# Fitting a nanobody to a helix-and-loop site on an HD-GYP domain protein

This site asks a binder to cover greasy helical surface while accommodating the charged groups around it and a neighbouring loop with an exposed tyrosine. The target is an HD-GYP domain-containing protein from Magnetospirillum moscoviense, possibly a single domain of it, and the binder is a 124-residue nanobody. All structures and binding outcomes here are computed predictions, not measurements.

Target sequence: MNGTGYPFGWTAERIDTETRILTMCDIFQALCQIRPYRGRLPVDDVVAIMQTMVTAGELDPSIFRVVLANRTELYKIAIREGMEAG

Starting binder: QVQLQESGGGLVQPGGSLRLSCAASGRSGYIITMGWFRQAPGKGREFVASIRYPSGGTDYTDSVKGRFTISRDNAKNTMYLQMNNLKPEDTATYYCARLEFIYTGGRTSFELHWGQGTQVTVSS

Computed backbone of the complex, before any changes:
């Protein structure tokens, strides 16, 4: 707290959380859009790679749990956006 | 930094078998896939087989399905291609490849690494 009665960390924590969400989305999208050799990675391979990044401390485990729970929906969105962009 | 070294090529009669190995050293990022490609003289490099790195899921070009099997031994950091019922059309230089995902400083990129190749010749 910064002595004003408001948690100074609320704003910094929200910015850190927003950045962690954006990072998660950027990485998920990049892994969904790459076409190694003969096509895209299945979503289960995408999230398995991201799990190794979580274990390495590079991705937020709580935010990643949300990605896991919604992975099929998120994958459909990521593939559509990649096709429309490209 | 990443080095891939193929071995196991050679001369074999039609119907014969060979097992190729690809030993890897070094690492730039997260391994996405490894695979085998081949190139016959005067032709482009063509996809043969791949293995996805964490699931172990595999994919093959149609002309090798049922004859070739890709596998890996993570403890030895080595990928294999078992080639059975070889045909003259399989004659080529075989290359292993590894695709890595790099995440550094908020940037995403992919790096594809190649080995030097090993010759497979199928001839009577």
């Amino acid at each position: 707290m910064n002595g004003t009665g408001y948690p100074f960390g609320w704003t910094a924590e929200r910015i850190d959380t927003e950045t962690r969400i954006l990072t998660m989305c950027d990485i998920f999208q990049a892994l969904c859009q790459i076409r190694p050799y003969r096509g895209r990675l299945p979503v289960d391979d995408v999230v398995a790679i991201m799990q190794t990044m979580v274990t390495a401390g590079e991705l937020d485990p709580s935010i990643f749990r949300v990605v896991l729970a919604n992975r099929t929906e998120l994958y459909k969105i990521a593939i559509r956006e990649g096709m429309e962009a490209g | 930094q990443v080095q891939l070294q193929e071995s196991g090529g050679g001369l074999v009669q039609p119907g014969g078998s060979l097992r190729l190995s690809c030993a890897a050293s070094g690492r730039s990022g997260y391994i996405i896939t490894m695979g085998w490609f081949r190139q016959a003289p005067g032709k482009g490099r063509e996809f043969v087989a791949s293995i996805r790195y964490p699931s172990g899921g595999t994919d093959y070009t149609d002309s090798v399905k049922g004859r070739f099997t890709i596998s890996r031994d993570n403890a030895k950091n080595t990928m294999y291609l078992q080639m059975n019922n070889l045909k003259p059309e399989d004659t080529a230089t075989y290359y292993c490849a590894r695709l890595e995902f790099i995440y550094t400083g908020g940037r995403t990129s992919f790096e594809l690494h190649w080995g030097q190749g090993t010759q497979v010749t199928v001839s009577s």

Numbering runs sequentially along each chain, without an antibody scheme. Initially, binder Y30 in CDR1 lies against target T52 and M53 and hydrogen-bonds to E58. In CDR2, binder R52 and S55 hold target D45. In CDR3, binder F101, Y103 and F110 cover the helix carrying target I27 and L31. Binder framework residues F37 and F47 meet target Y37 in the loop.

## 1. S50→D, P54→D, F110→M

With these edits, the binder likely ranks far below the starting design, the first running best. In CDR2, binder D50 still touches target Y37, but D54 only grazes A48 and I49, where proline sat snugly. Binder M110 keeps target I34 and loses A30 and L31. Reduced nonpolar cover is a plausible cause, though no edit is isolated.

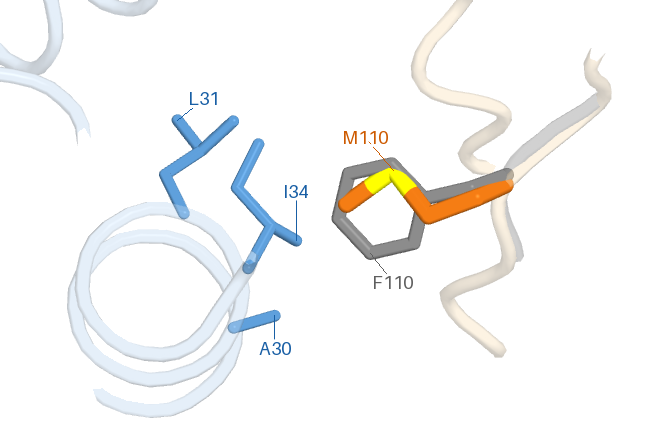
Binder F110→M beside target A30, L31 and I34, with the old side chain gray, the new one orange and target residues blue. In every panel, a dashed line is a polar contact in that particular model; the text follows the consensus of the predictions, so the two can differ.

## 2. T108→H

According to the prediction, the T108→H variant binds better than the running best. This CDR3 threonine brushes target I27 and A30, and histidine also edges toward D26. An imidazole could suit an acidic neighbour, but these contacts are too faint to explain the gain. H108 is carried forward.

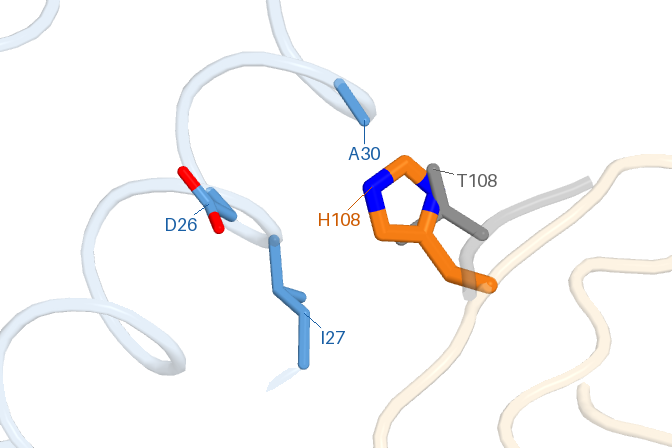
Binder T108→H with target D26, I27 and A30.

## 3. S50→E

The S50→E variant should bind about as well as the running best. Binder glutamate rests against target Y37 just as serine does, so the position seems to accept a longer, charged side chain. Serine stays.

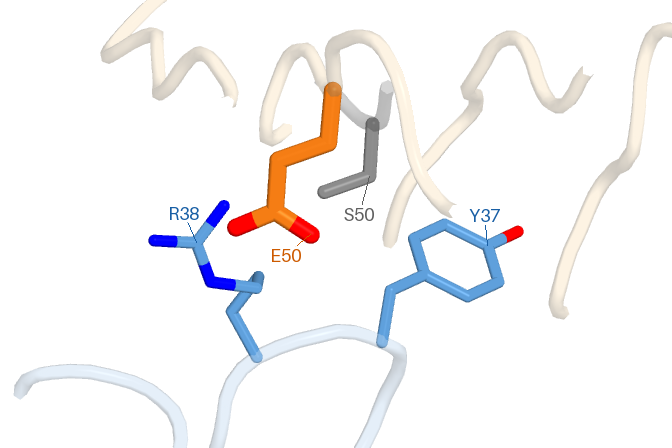
Binder S50→E with target Y37 and R38.

## 4. I32→L, G35→K, Y103→S

With these edits, the binder likely falls far below the running best. In CDR1, binder L32 adds target L31 to its contacts with L41 and I49. Binder K35 presses on target Y37, which loses touch with binder T33 and S50. Binder S103 gives up the ring's close fit over target T23, I27, M53 and E58. Crowding the loop and uncovering the helices could both contribute.

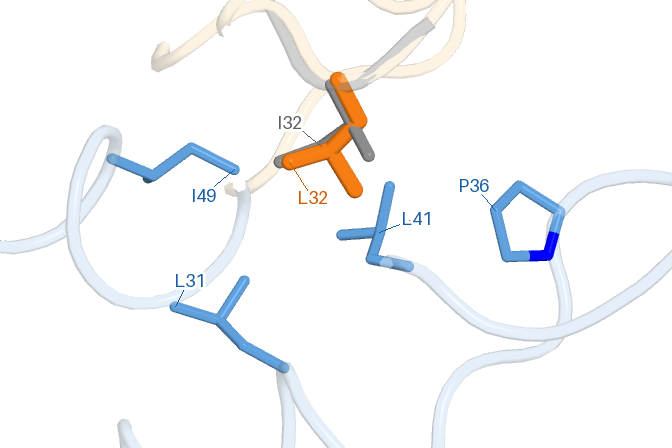
Binder I32→L with target L31, P36, L41 and I49.

## 5. Y30→M, G35→L, S55→G

According to the prediction, this mutant binds far worse than the running best. It yields no reliable complex, so only the old contacts offer clues. The edits remove the binder hydroxyls at Y30 and S55, which face target E58 and D45, and add bulk beside target Y37.

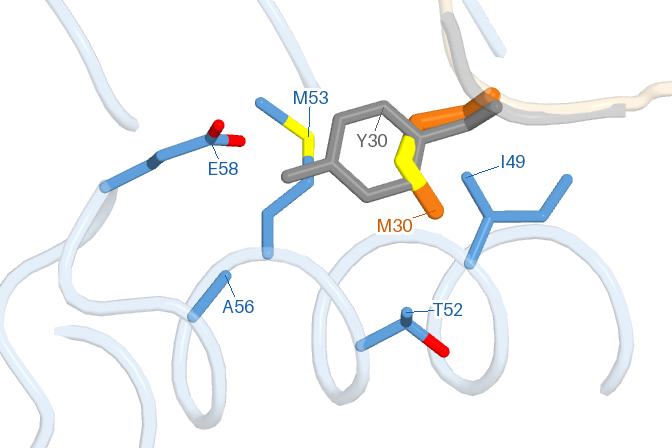
Binder Y30→M with target I49, T52, M53, A56 and E58.

## 6. A97→L

The A97→L variant should bind far less tightly than the running best. Alanine, at the base of CDR3, only skims target Y37, whereas leucine lies firmly against it. The extra contact evidently does not help, perhaps because a branched side chain crowds the space the tyrosine needs.

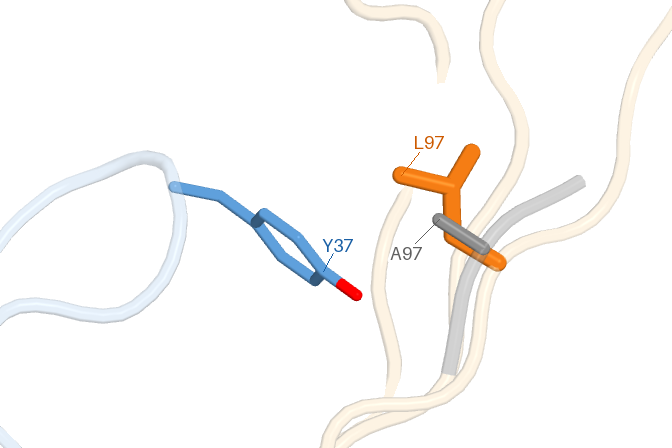
Binder A97→L with target Y37.

## 7. Y30→K, R98→F, L99→T, L112→F

With these edits, the binder likely ranks below the running best. Binder K30 forms a salt bridge with target E58 and keeps M53, but loses T52. In CDR3, F98 and T99 gain hydrogen bonds to target Y37, while T99 gives up P36 and F112 leaves Y37 to graze I34. The new polar bonds apparently fail to repay the lost packing.

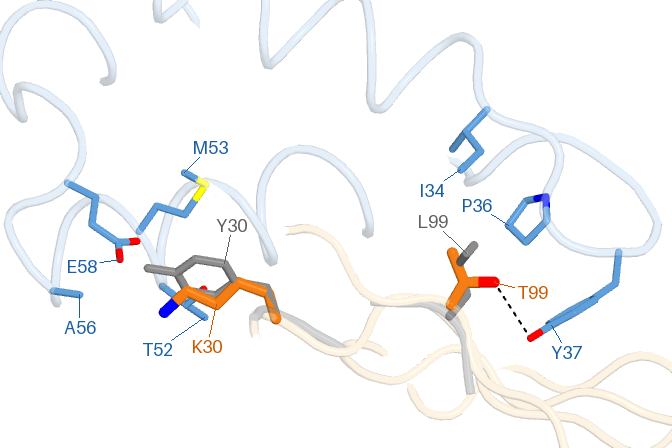
Binder Y30→K and L99→T with target I34, P36, Y37, T52, M53, A56 and E58.

## 8. P54→I, L99→I, F101→I, Y103→P

According to the prediction, this mutant binds worse than the running best. Binder I54 keeps target A48 and I49, and I99 adds Y37. However, binder I101 and P103 both lose target M53, P103 also leaves T23, and F110 loses L31. Thinner cover of the helices may outweigh the gains, and proline could also reshape CDR3.

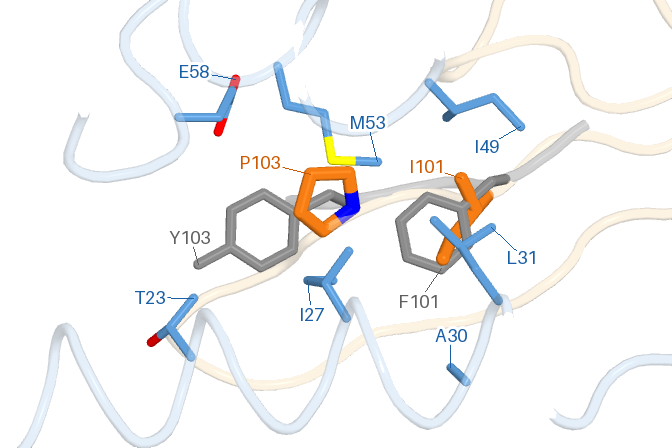
Binder F101→I and Y103→P with target T23, I27, L31, M53 and E58.

## 9. Y30→L, I32→V, L99→Y

This mutant should bind about as tightly as the running best. Binder V32 retains target L41 and I49. Binder Y99 spreads from target P36 onto I34 and Y37, and backbone hydrogen bonds link Y37 to binder T33, A97 and Y99. Meanwhile, binder L30 loses target T52 and E58, and Y103 loses T23. Gains and losses may cancel, and the edits are not kept.

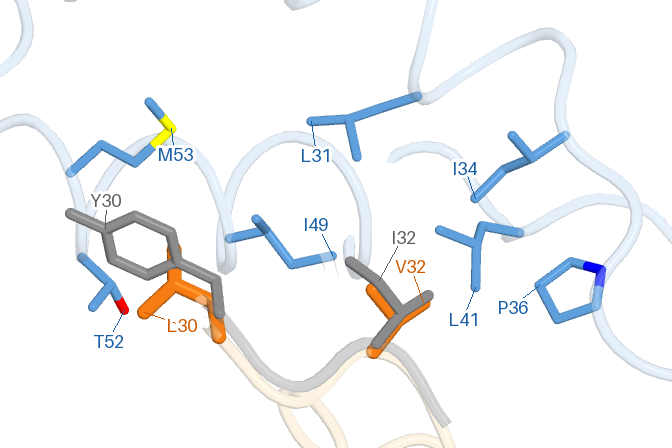
Binder Y30→L and I32→V with target L31, L41, I49, T52 and M53.

## 10. Y30→N, G35→I, S55→H, Y103→M

With these edits, the binder likely ranks far below the running best, and its placement is uncertain. The mutant gives up the rings flanking target M53, replaces the serine bonded to target D45 and adds a branched side chain near target Y37. Any of these could be costly.

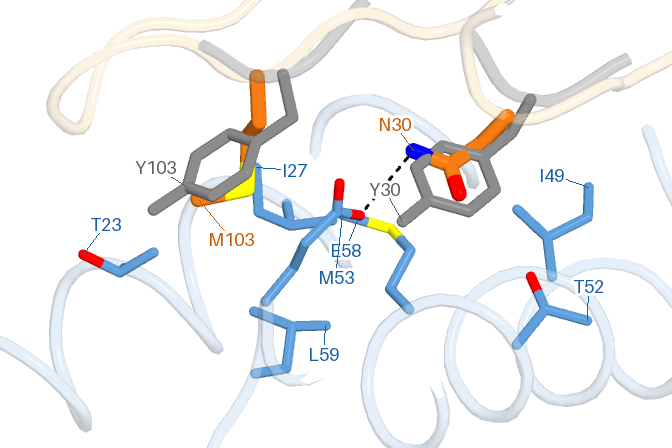
Binder Y103→M and Y30→N with target T23, I27, T52, M53 and E58.

## 11. Y30→F, I32→L, F101→R, Y103→N

According to the prediction, this mutant binds far worse than the running best. No dependable pose emerges. Binder R101 and N103 would bring charge and polarity to the greasy patch around target I27 and M53, a likely mismatch, while F30 cannot hydrogen-bond to target E58 through its side chain.

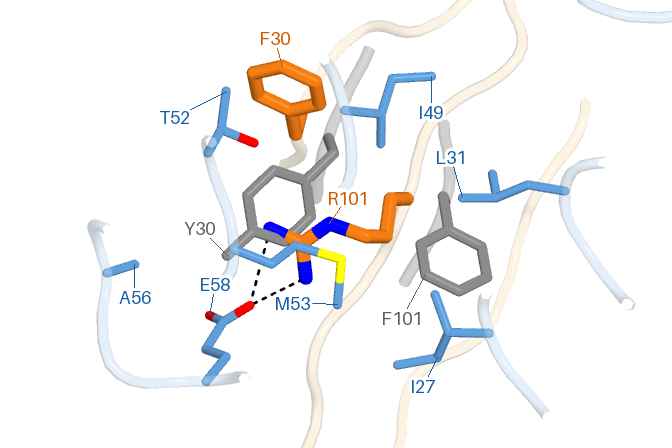
Binder Y30→F and F101→R with target I27, L31, T52, M53 and E58.

## 12. Y30→F, S50→K, P54→T, R98→G

This mutant should bind far less tightly than the running best, and the model cannot place it with confidence. Besides the missing hydroxyl at binder position 30, K50 might repel nearby target R38, and G98 might loosen CDR3. Threonine also brings polarity toward target A48 and I49. These possibilities cannot be separated.

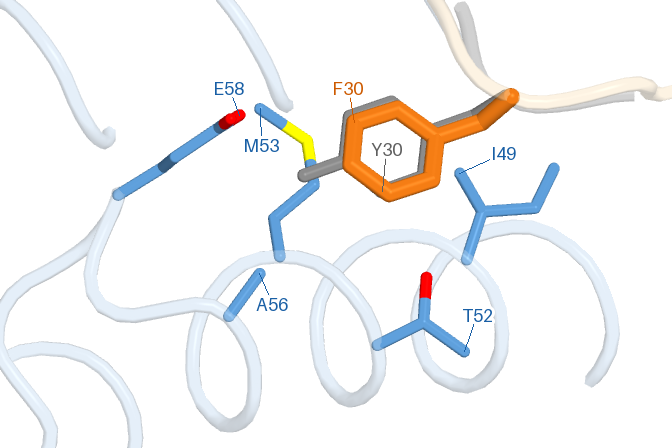
Binder Y30→F with target I49, T52, M53, A56 and E58.

## 13. Y30→K, T33→M, D59→W, A97→W

With these edits, the binder likely sits far below the running best, with no trustworthy binding geometry. Binder T33, D59 and A97 border the target's P36–R38 loop, and all become larger. Crowding would fit the A97→L result, although losing the Y30 ring may also matter.

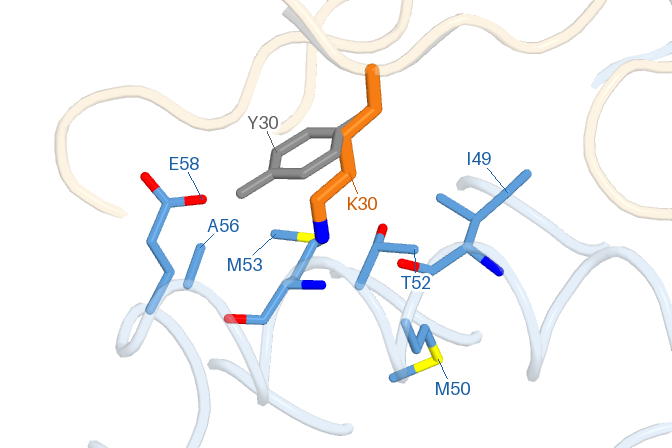
Binder Y30→K, laid onto the earlier design's pose, with target T52, M53, A56 and E58.

## 14. I32→V, P54→H, L99→Y, Y103→F

According to the prediction, this mutant binds better than the running best. Binder Y99 again spans target I34, P36 and Y37, with backbone hydrogen bonds joining Y37 to binder A97 and Y99. Binder V32 keeps its contacts, and H54 holds target A48 and I49 while leaving D45. F103 preserves the tyrosine's contacts, so that hydroxyl seems dispensable.

Unlike mutant 9, this one retains Y30, which may let the better loop fit pay off, though the two also differ at positions 54 and 103. All four edits are carried forward.

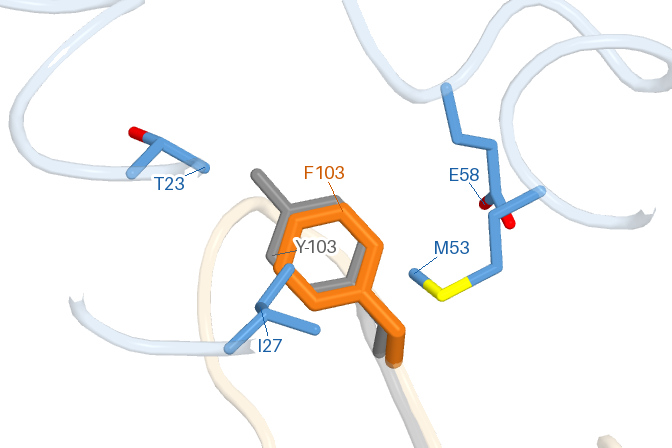
Binder Y103→F with target T23, I27, M53 and E58.

## 15. M34→L, S50→E, F101→L

This mutant should bind more tightly than the running best. Binder L34, like methionine, only brushes target Y37, and E50 maintains serine's contact with it. Binder L101 keeps target L31 and M53 but releases I27, which binder H108 now covers. Binder Y30 reaches target A56, and Y60 gains a backbone hydrogen bond to target R38.

The interface may settle more closely, but no single edit earns the credit, and S50→E alone was neutral earlier. All three are carried forward.

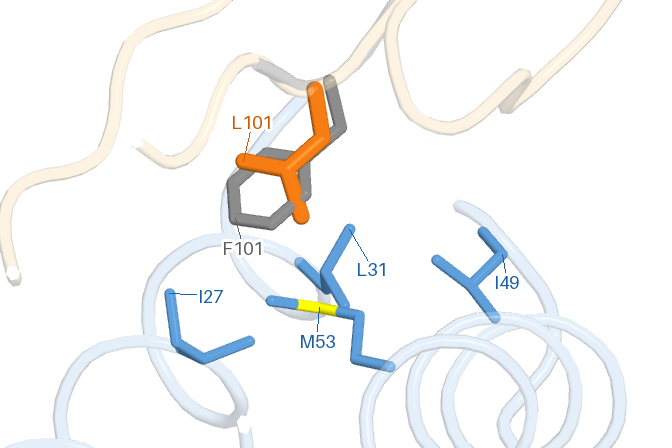
Binder F101→L with target I27, L31, I49 and M53.

## 16. Y30→K, L34→I, F110→I

With these edits, the binder likely ranks far below the running best. Binder K30 pairs with target E58 but loses T52 and A56, and I110 loses target A30 and L31. Isoleucine at binder position 34 remains peripheral, while neighbouring T33 loses its contact and backbone hydrogen bond with target Y37. As in mutant 7, a salt bridge seems poor compensation for lost nonpolar contact.

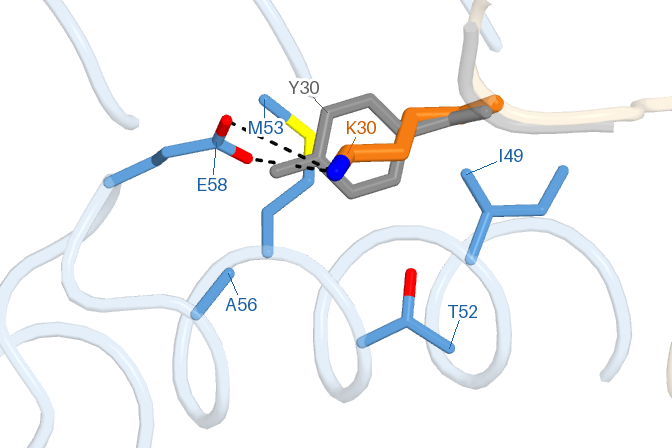
Binder Y30→K with target I49, T52, M53, A56 and E58.

## The resulting design

The best design overall is mutant 15, predicted to bind far better than the start and with a confidently modelled interface. It carries I32→V, M34→L, S50→E, P54→H, L99→Y, F101→L, Y103→F and T108→H.

Final binder: QVQLQESGGGLVQPGGSLRLSCAASGRSGYIVTLGWFRQAPGKGREFVAEIRYHSGGTDYTDSVKGRFTISRDNAKNTMYLQMNNLKPEDTATYYCARYELIFTGGRHSFELHWGQGTQVTVSS

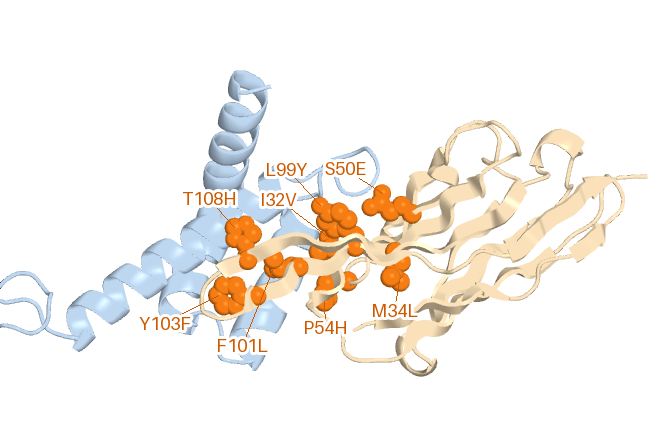
The final complex, with the target pale blue, the binder pale orange and the side chains that differ from the start as orange spheres.

## What this target wants

On the helices, the predictions favor broad nonpolar cover: binder F110 over target A30, L31 and I34, an aromatic ring at 103 over T23, I27 and M53, leucine or phenylalanine at 101, and a compact hydrophobe at 32. Binder Y30 combines such cover with a hydrogen bond to target E58, and no mutant replacing it comes out ahead.

Around target Y37, they favor close fit and backbone hydrogen bonds, with binder Y99 across the loop, T33, F37 and F47 alongside, and small residues at 35 and 97. At the charged rim, the best model has binder R52 and S55 on target D45, D59 on R38 and H108 hydrogen-bonded to D26.

The predictions argue against bulk at binder 35 and 97, polar residues at 101, small ones at 103, and trading the rings at 30 and 110 for lysine or aliphatic side chains. Of these cautions, only A97→L rests on an isolated edit; the others are inferred from combinations.